A binder for this site on a Pseudomonadota lipoprotein has to satisfy several kinds of chemistry at once. The surface is largely helical, flanked by loops and short strands, and it mixes greasy leucine and phenylalanine side chains with serine and threonine hydroxyls and charges of both signs. Covering the nonpolar parts risks cutting the polar ones off from water.

The target sequence is: MRRWLLTLPFLLLAGCAGLHAPSRDVEEAASPSVARDPADPQDCLARSDCTTKTSRTLLFVFDYAEAGGELVVRDGRQLETPPAPQRSTWPALRIQLAEPVNGRFEFESPCLRKSGKGCRYSQAMLLKVYRSYLVGKPCSLLSPRAVKRCVDPAATAARR

The starting design is a helical minibinder of 88 residues: EEEEAEEEERGLSEEQKEEARGTYNLYMGRLRRYRRRKKAGAGSEEELEKERREIKSMYILLRDFYKRYFPVTYPEIIEEIERAIKEL

Here is the predicted structure of the unmutated complex.
Amino acid sequence: MRRWLLTLPFLLLAGCAGLHAPSRDVEEAASPSVARDPADPQDCLARSDCTTKTSRTLLFVFDYAEAGGELVVRDGRQLETPPAPQRSTWPALRIQLAEPVNGRFEFESPCLRKSGKGCRYSQAMLLKVYRSYLVGKPCSLLSPRAVKRCVDPAATAARR
Amino acid sequence: EEEEAEEEERGLSEEQKEEARGTYNLYMGRLRRYRRRKKAGAGSEEELEKERREIKSMYILLRDFYKRYFPVTYPEIIEEIERAIKEL
């Protein structure tokens, strides 16, 4: 998959080309003196952080399968659910693991039922849950109530 | 090699290592549940075969993860996982 490699050089070229300067915000962010510098839950900035978030991604996909979804199939850093049984109400999973030292965890969870309706959760909801796993405070997939009440960790940090 | 893996593991705190071990322990119970169900003849043969395939696929993911990220810290977990895969 060349998209991952293009994303890395593209970040340097296109982002620097005046779309601004996301790299500087990581280190010298304005002054979130109280709420701490909010790293995007899907980003990891150090090898240990990337390893930890990969482990948390494994917990997420295993809880997803335990809760009734399909277990992902891995191809390198890509995790994807196989075609689900026709009766499944679980959205698919398509996750790109971050590079080991510095990178981003990409997440898609489309509802592949006819018309895109009838899945147990929306992509937006599962994204919030996934991000909660990444920060180590999971809205457990094993609890439908916890999923529905899940708050995006970045939204909480960003409000400050 | 082993020195590269050791460097990748060097930045992990004890809490991060313990968290990773906890994930393995959590899903070890699923293998134990499957073995009990199989021994007791619980469920249909088709249901048990589906369960076996899922557990095996899960353990392959665990093996690949631990071999990549914890080959120095958790060689014993890797050995346990590989043994389970062979038996499944």

Every structure and every effect on binding described here is computed, not measured. Each round tests swaps in the binder against the parent sequence, the best design up to that point.

Round 1 tests p.Arg33Gly + p.Leu61Ala. Arg33, on the binder's second helix, forms a salt bridge with target Glu66, while Leu61, on the third, rests against target Phe62 and Arg74. The variant is predicted to bind far worse, and no reliable pose emerges. Removing a charge pair and shrinking a hydrophobic contact could both be costly, and glycine may also loosen the helix.

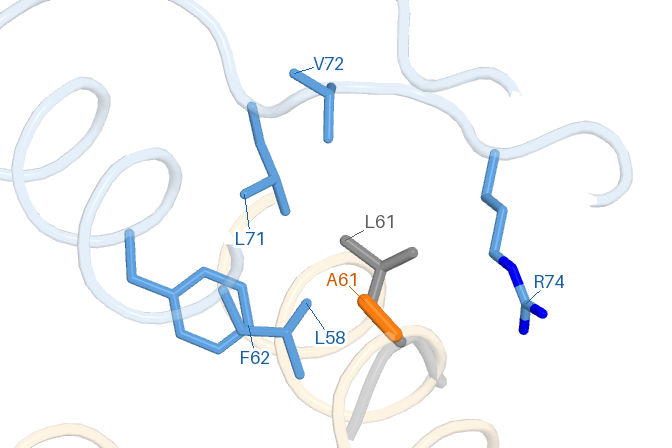
The p.Leu61Ala swap, laid onto the parent's pose near target Phe62 and Arg74, with the old side chain gray, the new one orange and target residues blue. Throughout, dashed lines are the polar contacts of just the one model drawn; the text goes by what most predictions agree on, which may be fewer bonds.

Round 2 tries p.Glu19Ser + p.Tyr69Leu. Glu19, in the second helix, pairs with target Arg56, and Tyr69, in the third, lies against target Thr51. These swaps are predicted to destabilize the complex severely. The binder's position becomes uncertain, so new contacts cannot be assigned, but serine lacks the charge and reach to replace glutamate in a salt bridge.

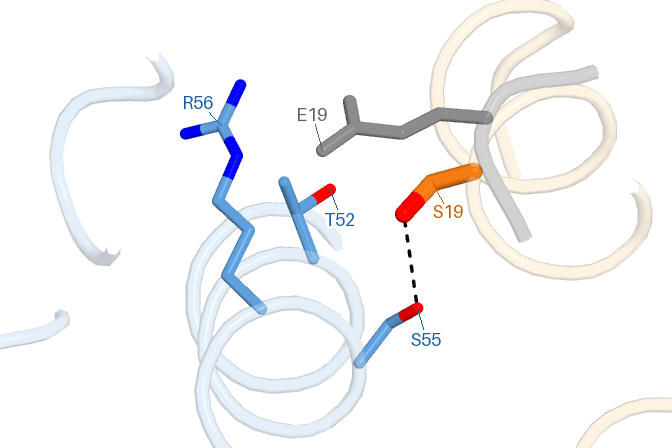
The p.Glu19Ser swap beside target Thr52, Ser55 and Arg56.

Round 3, p.Leu61Phe + p.Tyr69Leu, revisits the binder's contacts with target Phe62 and Arg74 and with target Thr51, respectively. It is expected to hurt. Leu69 still reaches Thr51, but Phe61 trades Phe62 for target Leu58 and Leu97, and binder Met58 also leaves Phe62. The bulkier ring may disturb packing there, although the lost tyrosine could matter too.

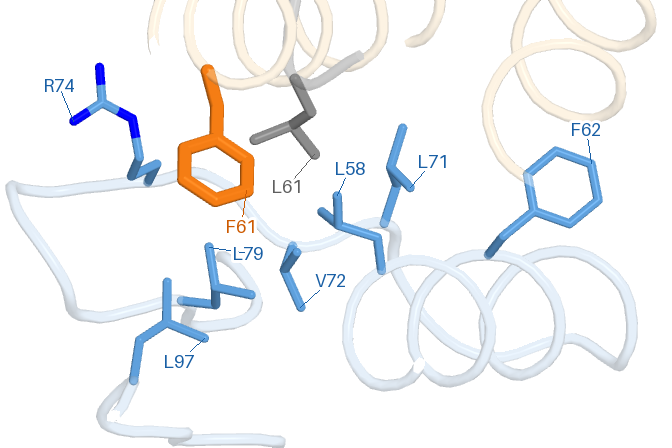
The p.Leu61Phe swap among target Leu58, Phe62, Arg74 and Leu97.

Round 4 introduces p.Leu12Thr + p.Gln16Tyr. Leu12, in the binder's first loop, covers target Ser48 and Thr51, and Gln16, on the second helix, hydrogen-bonds to target Thr52. The pair is predicted to weaken binding greatly. The pose shifts, Thr12 makes no lasting contact, and Tyr16 lies on Ser48 and Thr52 without the hydrogen bond. Threonine is probably too short, and the ring may be a poor substitute for an amide.

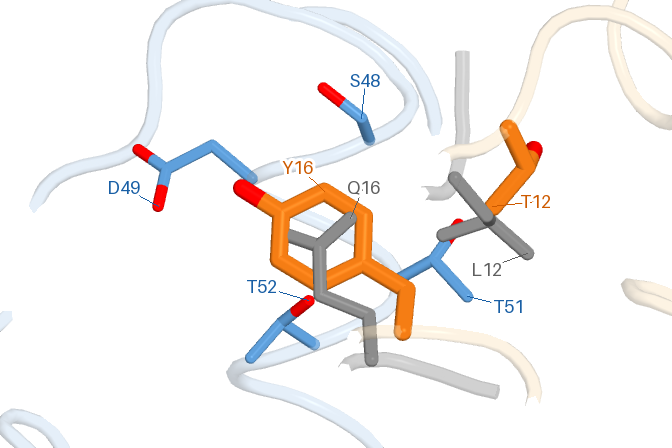
The p.Gln16Tyr and p.Leu12Thr swaps near target Ser48, Thr51 and Thr52.

In round 5, p.Leu12Gln + p.Leu62Trp, the loop leucine over target Ser48 and Thr51 changes along with a third-helix leucine that touches target Phe62. The design is predicted to bind much worse. Gln12 keeps both contacts and even hydrogen-bonds to Thr51, while Trp62 meets target Ser55 and Leu58 instead of Phe62. Binder Glu19 and Thr23 lose their packing on target Arg56 and Leu59, suggesting that the large indole may wedge the second helix away.

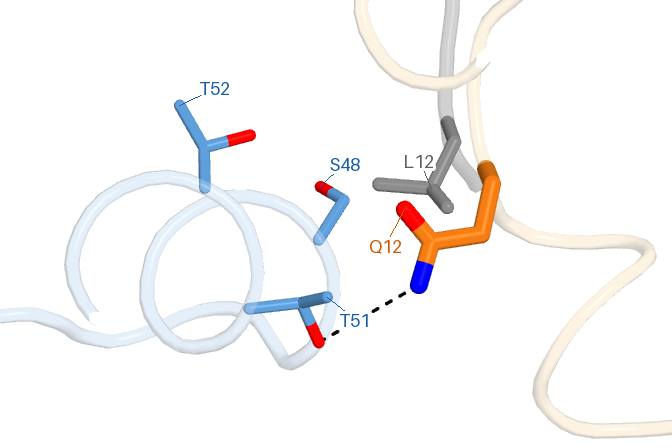
The p.Leu12Gln swap next to target Ser48, Thr51 and Thr52.

Round 6 combines p.Glu19Ala + p.Thr23Leu, one turn apart on the second helix, where the original residues meet target Arg56 and Leu59, respectively. This is expected to hurt badly, and no dependable pose is found. As in round 2, the salt bridge cannot form, though crowding by the larger leucine is also possible.

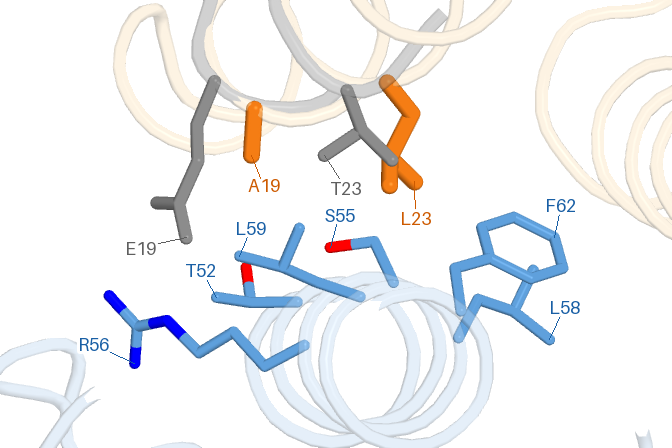
The p.Thr23Leu and p.Glu19Ala swaps facing target Arg56 and Leu59.

Round 7 makes p.Phe65Tyr + p.Glu82Asp. Phe65, on the third helix, nestles against target Thr54, Ser55 and Leu58; Glu82, on the fourth, has no steady partner on the target. The changes are predicted to destabilize the complex sharply. Asp82 stays clear of the target, and Tyr65 keeps its packing and adds a hydrogen bond to Ser55, but binder Thr23 loses target Leu59. Burying a hydroxyl may cost more than the bond returns, or aspartate may weaken its helix.

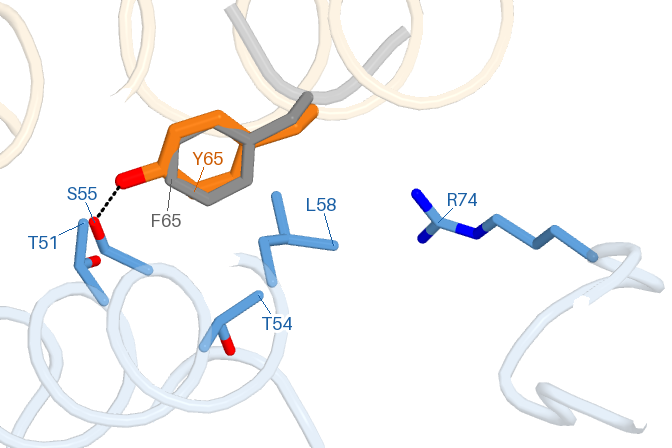
The p.Phe65Tyr swap against target Thr54, Ser55 and Leu58.

Round 8 brings p.Glu54Met + p.Phe70Asn. Glu54, in the third helix, sits near the like charge of target Glu70, and Phe70, in the loop after that helix, touches target Thr51. The variant is predicted to bind far worse. Met54 finds target Ala65, but Asn70 loses its hold, and the binder's Thr23 packing and Arg33 salt bridge disappear. Any relief from repulsion seems to be outweighed.

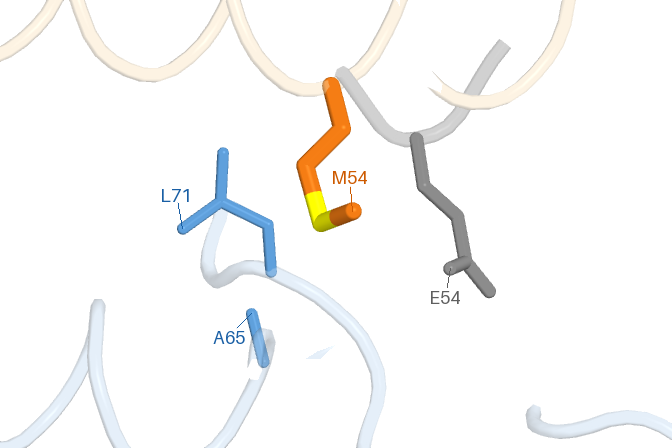
The p.Glu54Met swap near target Ala65 and Leu71.

Round 9, p.Glu19Arg + p.Phe70Val, replaces the partner of target Arg56 and the ring on target Thr51. It is predicted to weaken binding drastically. The binder adopts a different pose, with Arg19 reaching target Asp63 and Leu142 and Val70 touching nothing consistently. Repulsion between the two arginines is a plausible cause, as is valine's short reach.

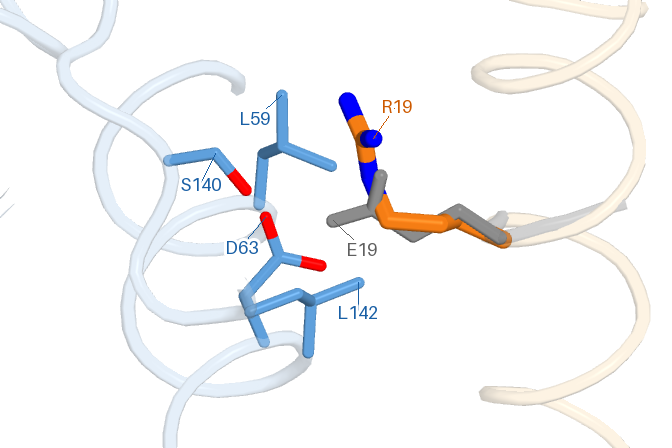
The p.Glu19Arg swap near target Asp63 and Leu142, with the old binder laid onto the new pose.

Round 10 examines p.Glu8Asn + p.Tyr69Val. Glu8, on the first helix, leans on target Arg47, and Tyr69 on target Thr51. The swaps are expected to hurt. Asn8 hydrogen-bonds to Arg47 and Val69 retains Thr51, yet binder Phe70 slips off that threonine. The tyrosine may help position its neighbor, and Glu8's charge may suit the arginine.

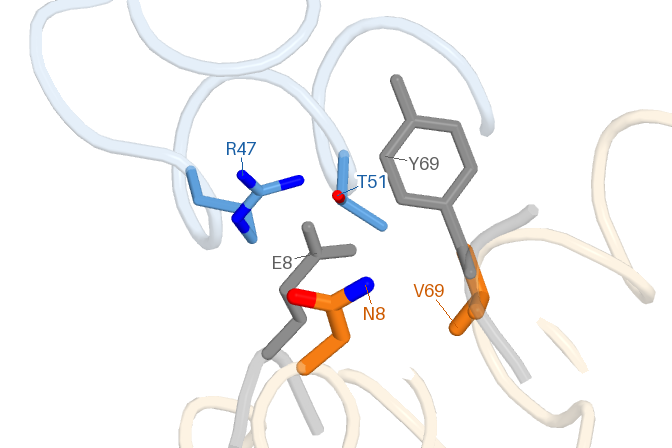
The p.Tyr69Val and p.Glu8Asn swaps by target Arg47 and Thr51, with the old binder laid onto the new pose.

Round 11 pairs p.Leu12Ala + p.Arg33Met, altering the contacts with target Ser48 and Thr51 and the salt bridge to target Glu66. The design is predicted to bind much worse. Ala12 only grazes Ser48, Met33 has no lasting partner, and the pose shifts, costing packing on target Arg56 and Leu59. The binder has probably lost an anchor at each end of the site.

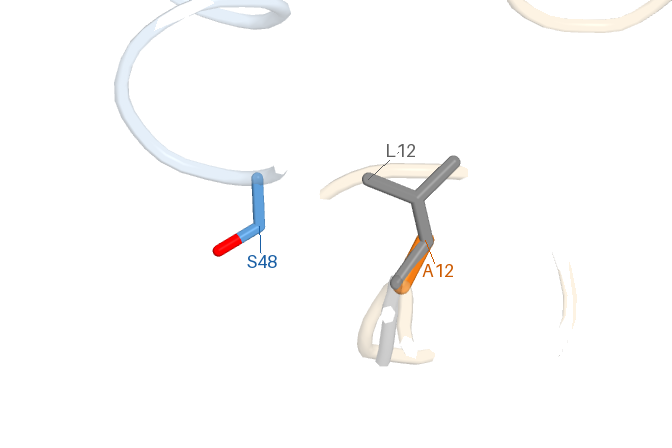
The p.Leu12Ala swap beside target Ser48, with the old binder laid onto the new pose.

Round 12 tests p.Gly11Lys + p.Arg68Glu. Gly11, ending the first helix, just brushes target Ser48, and Arg68, in the third, makes no steady contact. Together the swaps are predicted to stabilize the complex, and this becomes the parent sequence. Lys11 does not engage the target, but Glu68 forms salt bridges with target Arg74 and Arg77, packs against Pro100 and makes a backbone hydrogen bond to Arg47, which binder Tyr69 now also touches. Charge complementarity is the likely explanation, although neither swap is tested alone.

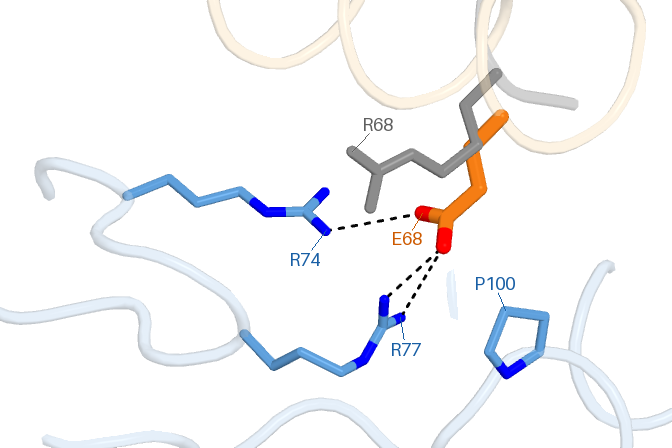
The p.Arg68Glu swap with target Arg74, Arg77 and Pro100.

Round 13 applies p.Leu26Asp + p.Leu61Gln to the new parent. Leu26, on the second helix, skims target Leu59, and Leu61 rests on target Phe62. The pair is predicted to destabilize the complex severely. Asp26 remains at the fringe of Leu59, while Gln61 gives up Phe62 for a hydrogen bond to the backbone of target Val72. Both swaps bring polar groups to a greasy patch, probably at a cost in shedding water.

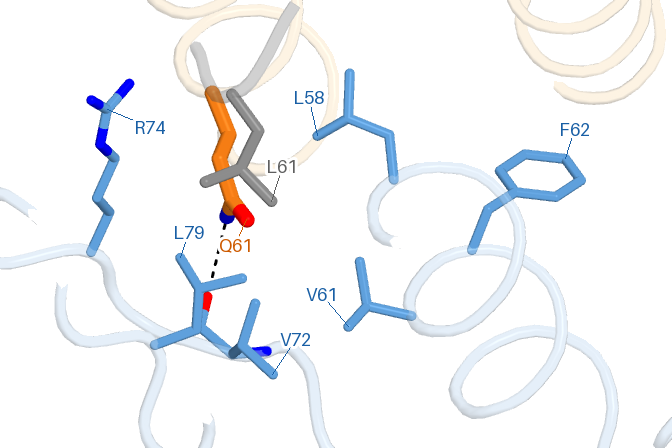
The p.Leu61Gln swap near target Phe62, Val72 and Arg74.

Round 14 is p.Glu54Thr + p.Tyr69Thr. In this parent, Glu54 touches target Leu71, and Tyr69 spans target Arg47, Thr51, Thr54 and Pro100, hydrogen-bonding to Thr54. The variant is predicted to bind worse. The pose shifts, binder Thr54 scarcely reaches the target, and Thr69 keeps only Thr51. Binder Glu68 loses its bonds to Arg47 and Arg77, and Phe70 loses Thr51, which suggests that the large ring helps seat this corner.

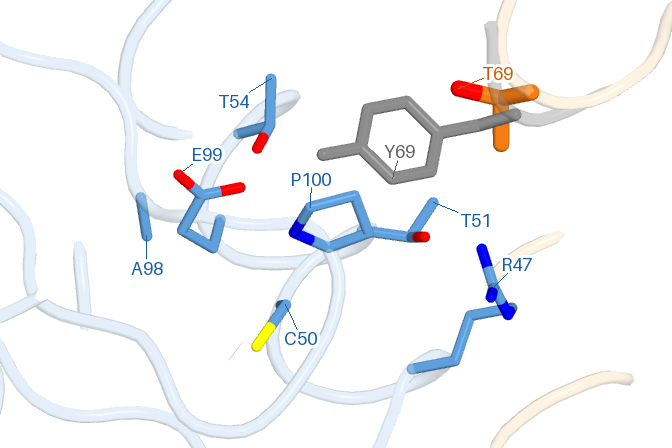
The p.Tyr69Thr swap amid target Arg47, Thr51, Thr54 and Pro100.

Round 15 tries p.Gln16Phe + p.Asp64Glu. Gln16 hydrogen-bonds to target Thr52 and the backbone of Ser48, while Asp64, on the third helix, lightly touches target Arg74. The swaps are predicted to weaken binding. Glu64 packs on Arg74, and Phe16 lies on target Thr51 and Thr52 but cannot replace the hydrogen bonds. As in round 4, an aromatic ring seems a poor exchange for the amide.

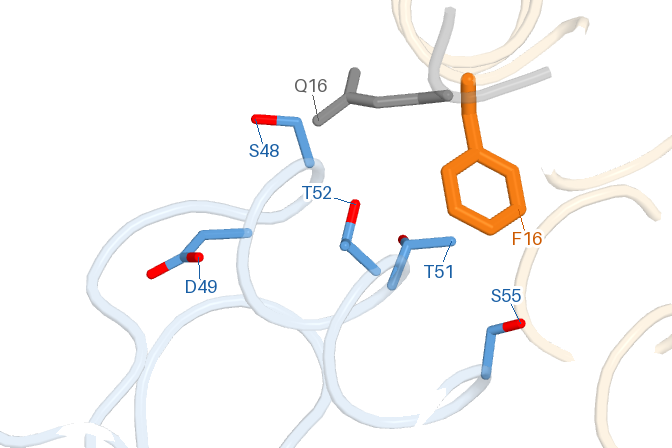
The p.Gln16Phe swap near target Ser48, Thr51 and Thr52.

Round 16 introduces p.Leu12Tyr + p.Arg37Lys. Leu12 now touches only target Ser48, and Arg37, on the second helix, has no steady target contact. The combination is expected to help and becomes the parent sequence. Lys37 also stays free, whereas Tyr12 covers Ser48 and target Thr51 and hydrogen-bonds to the latter. Tyrosine is the likelier contributor, though it is not isolated. Gln12 bonded to Thr51 in a poorer design, so the ring's broad surface may matter as well.

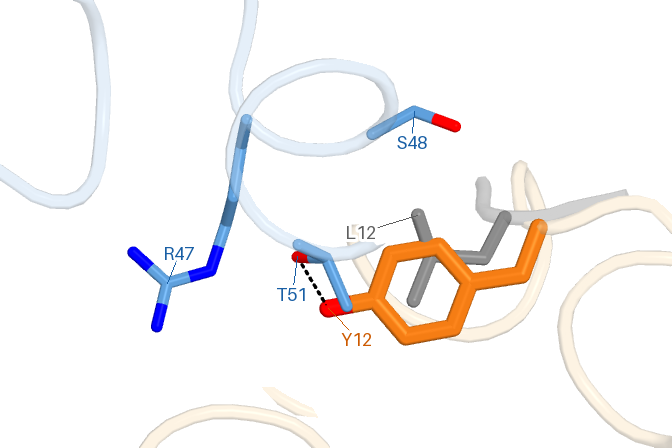
The p.Leu12Tyr swap by target Arg47, Ser48 and Thr51.

Round 17 makes p.Asn25Lys + p.Ile77Leu, on the second and fourth helices, where neither residue has a lasting target contact. Binding is predicted to be essentially unchanged, and the parent is kept. The new side chains also stay off the interface, which probably explains the indifference, although binder Leu61 loses its packing on target Arg74.

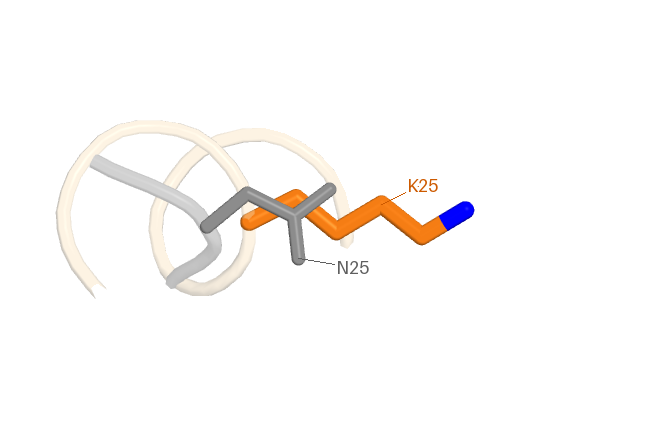
The p.Asn25Lys swap, with no target residue close enough to be drawn.

The best design overall comes from round 16 and carries p.Gly11Lys + p.Leu12Tyr + p.Arg37Lys + p.Arg68Glu. It is predicted to bind better than the start, with a confidently modelled interface.

Its sequence is: EEEEAEEEERKYSEEQKEEARGTYNLYMGRLRRYRRKKKAGAGSEEELEKERREIKSMYILLRDFYKEYFPVTYPEIIEEIERAIKEL

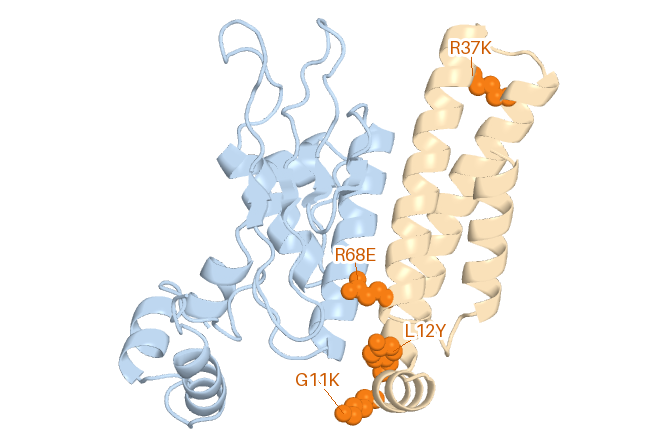
The final complex, with the target pale blue, the binder pale orange and side chains that differ from the start as orange spheres.

Since all swaps come in pairs, preferences at single positions are inferences. The predictions favor a binder that answers the target's charges: glutamate at 19 for target Arg56, glutamate at 68 for target Arg74 and Arg77, and arginines at 30 and 33 for target Glu66. Around target Ser48, Thr51 and Thr52, they favor tyrosine at 12, a hydrogen-bonding glutamine at 16, and the rings of Tyr69 and Phe70. The hydrophobic center around target Leu58 and Phe62 is covered by binder Leu26, Tyr27, Met58 and Phe65, with leucine preferred at neighboring positions 61 and 62.

The predictions disfavor small residues at 12, 69 and 70, loss of the charge at 19 or 33, rings at 16, and polar or oversized groups in the hydrophobic center. A new hydrogen bond or one less repulsion is no guarantee of a predicted gain when surrounding contacts are lost.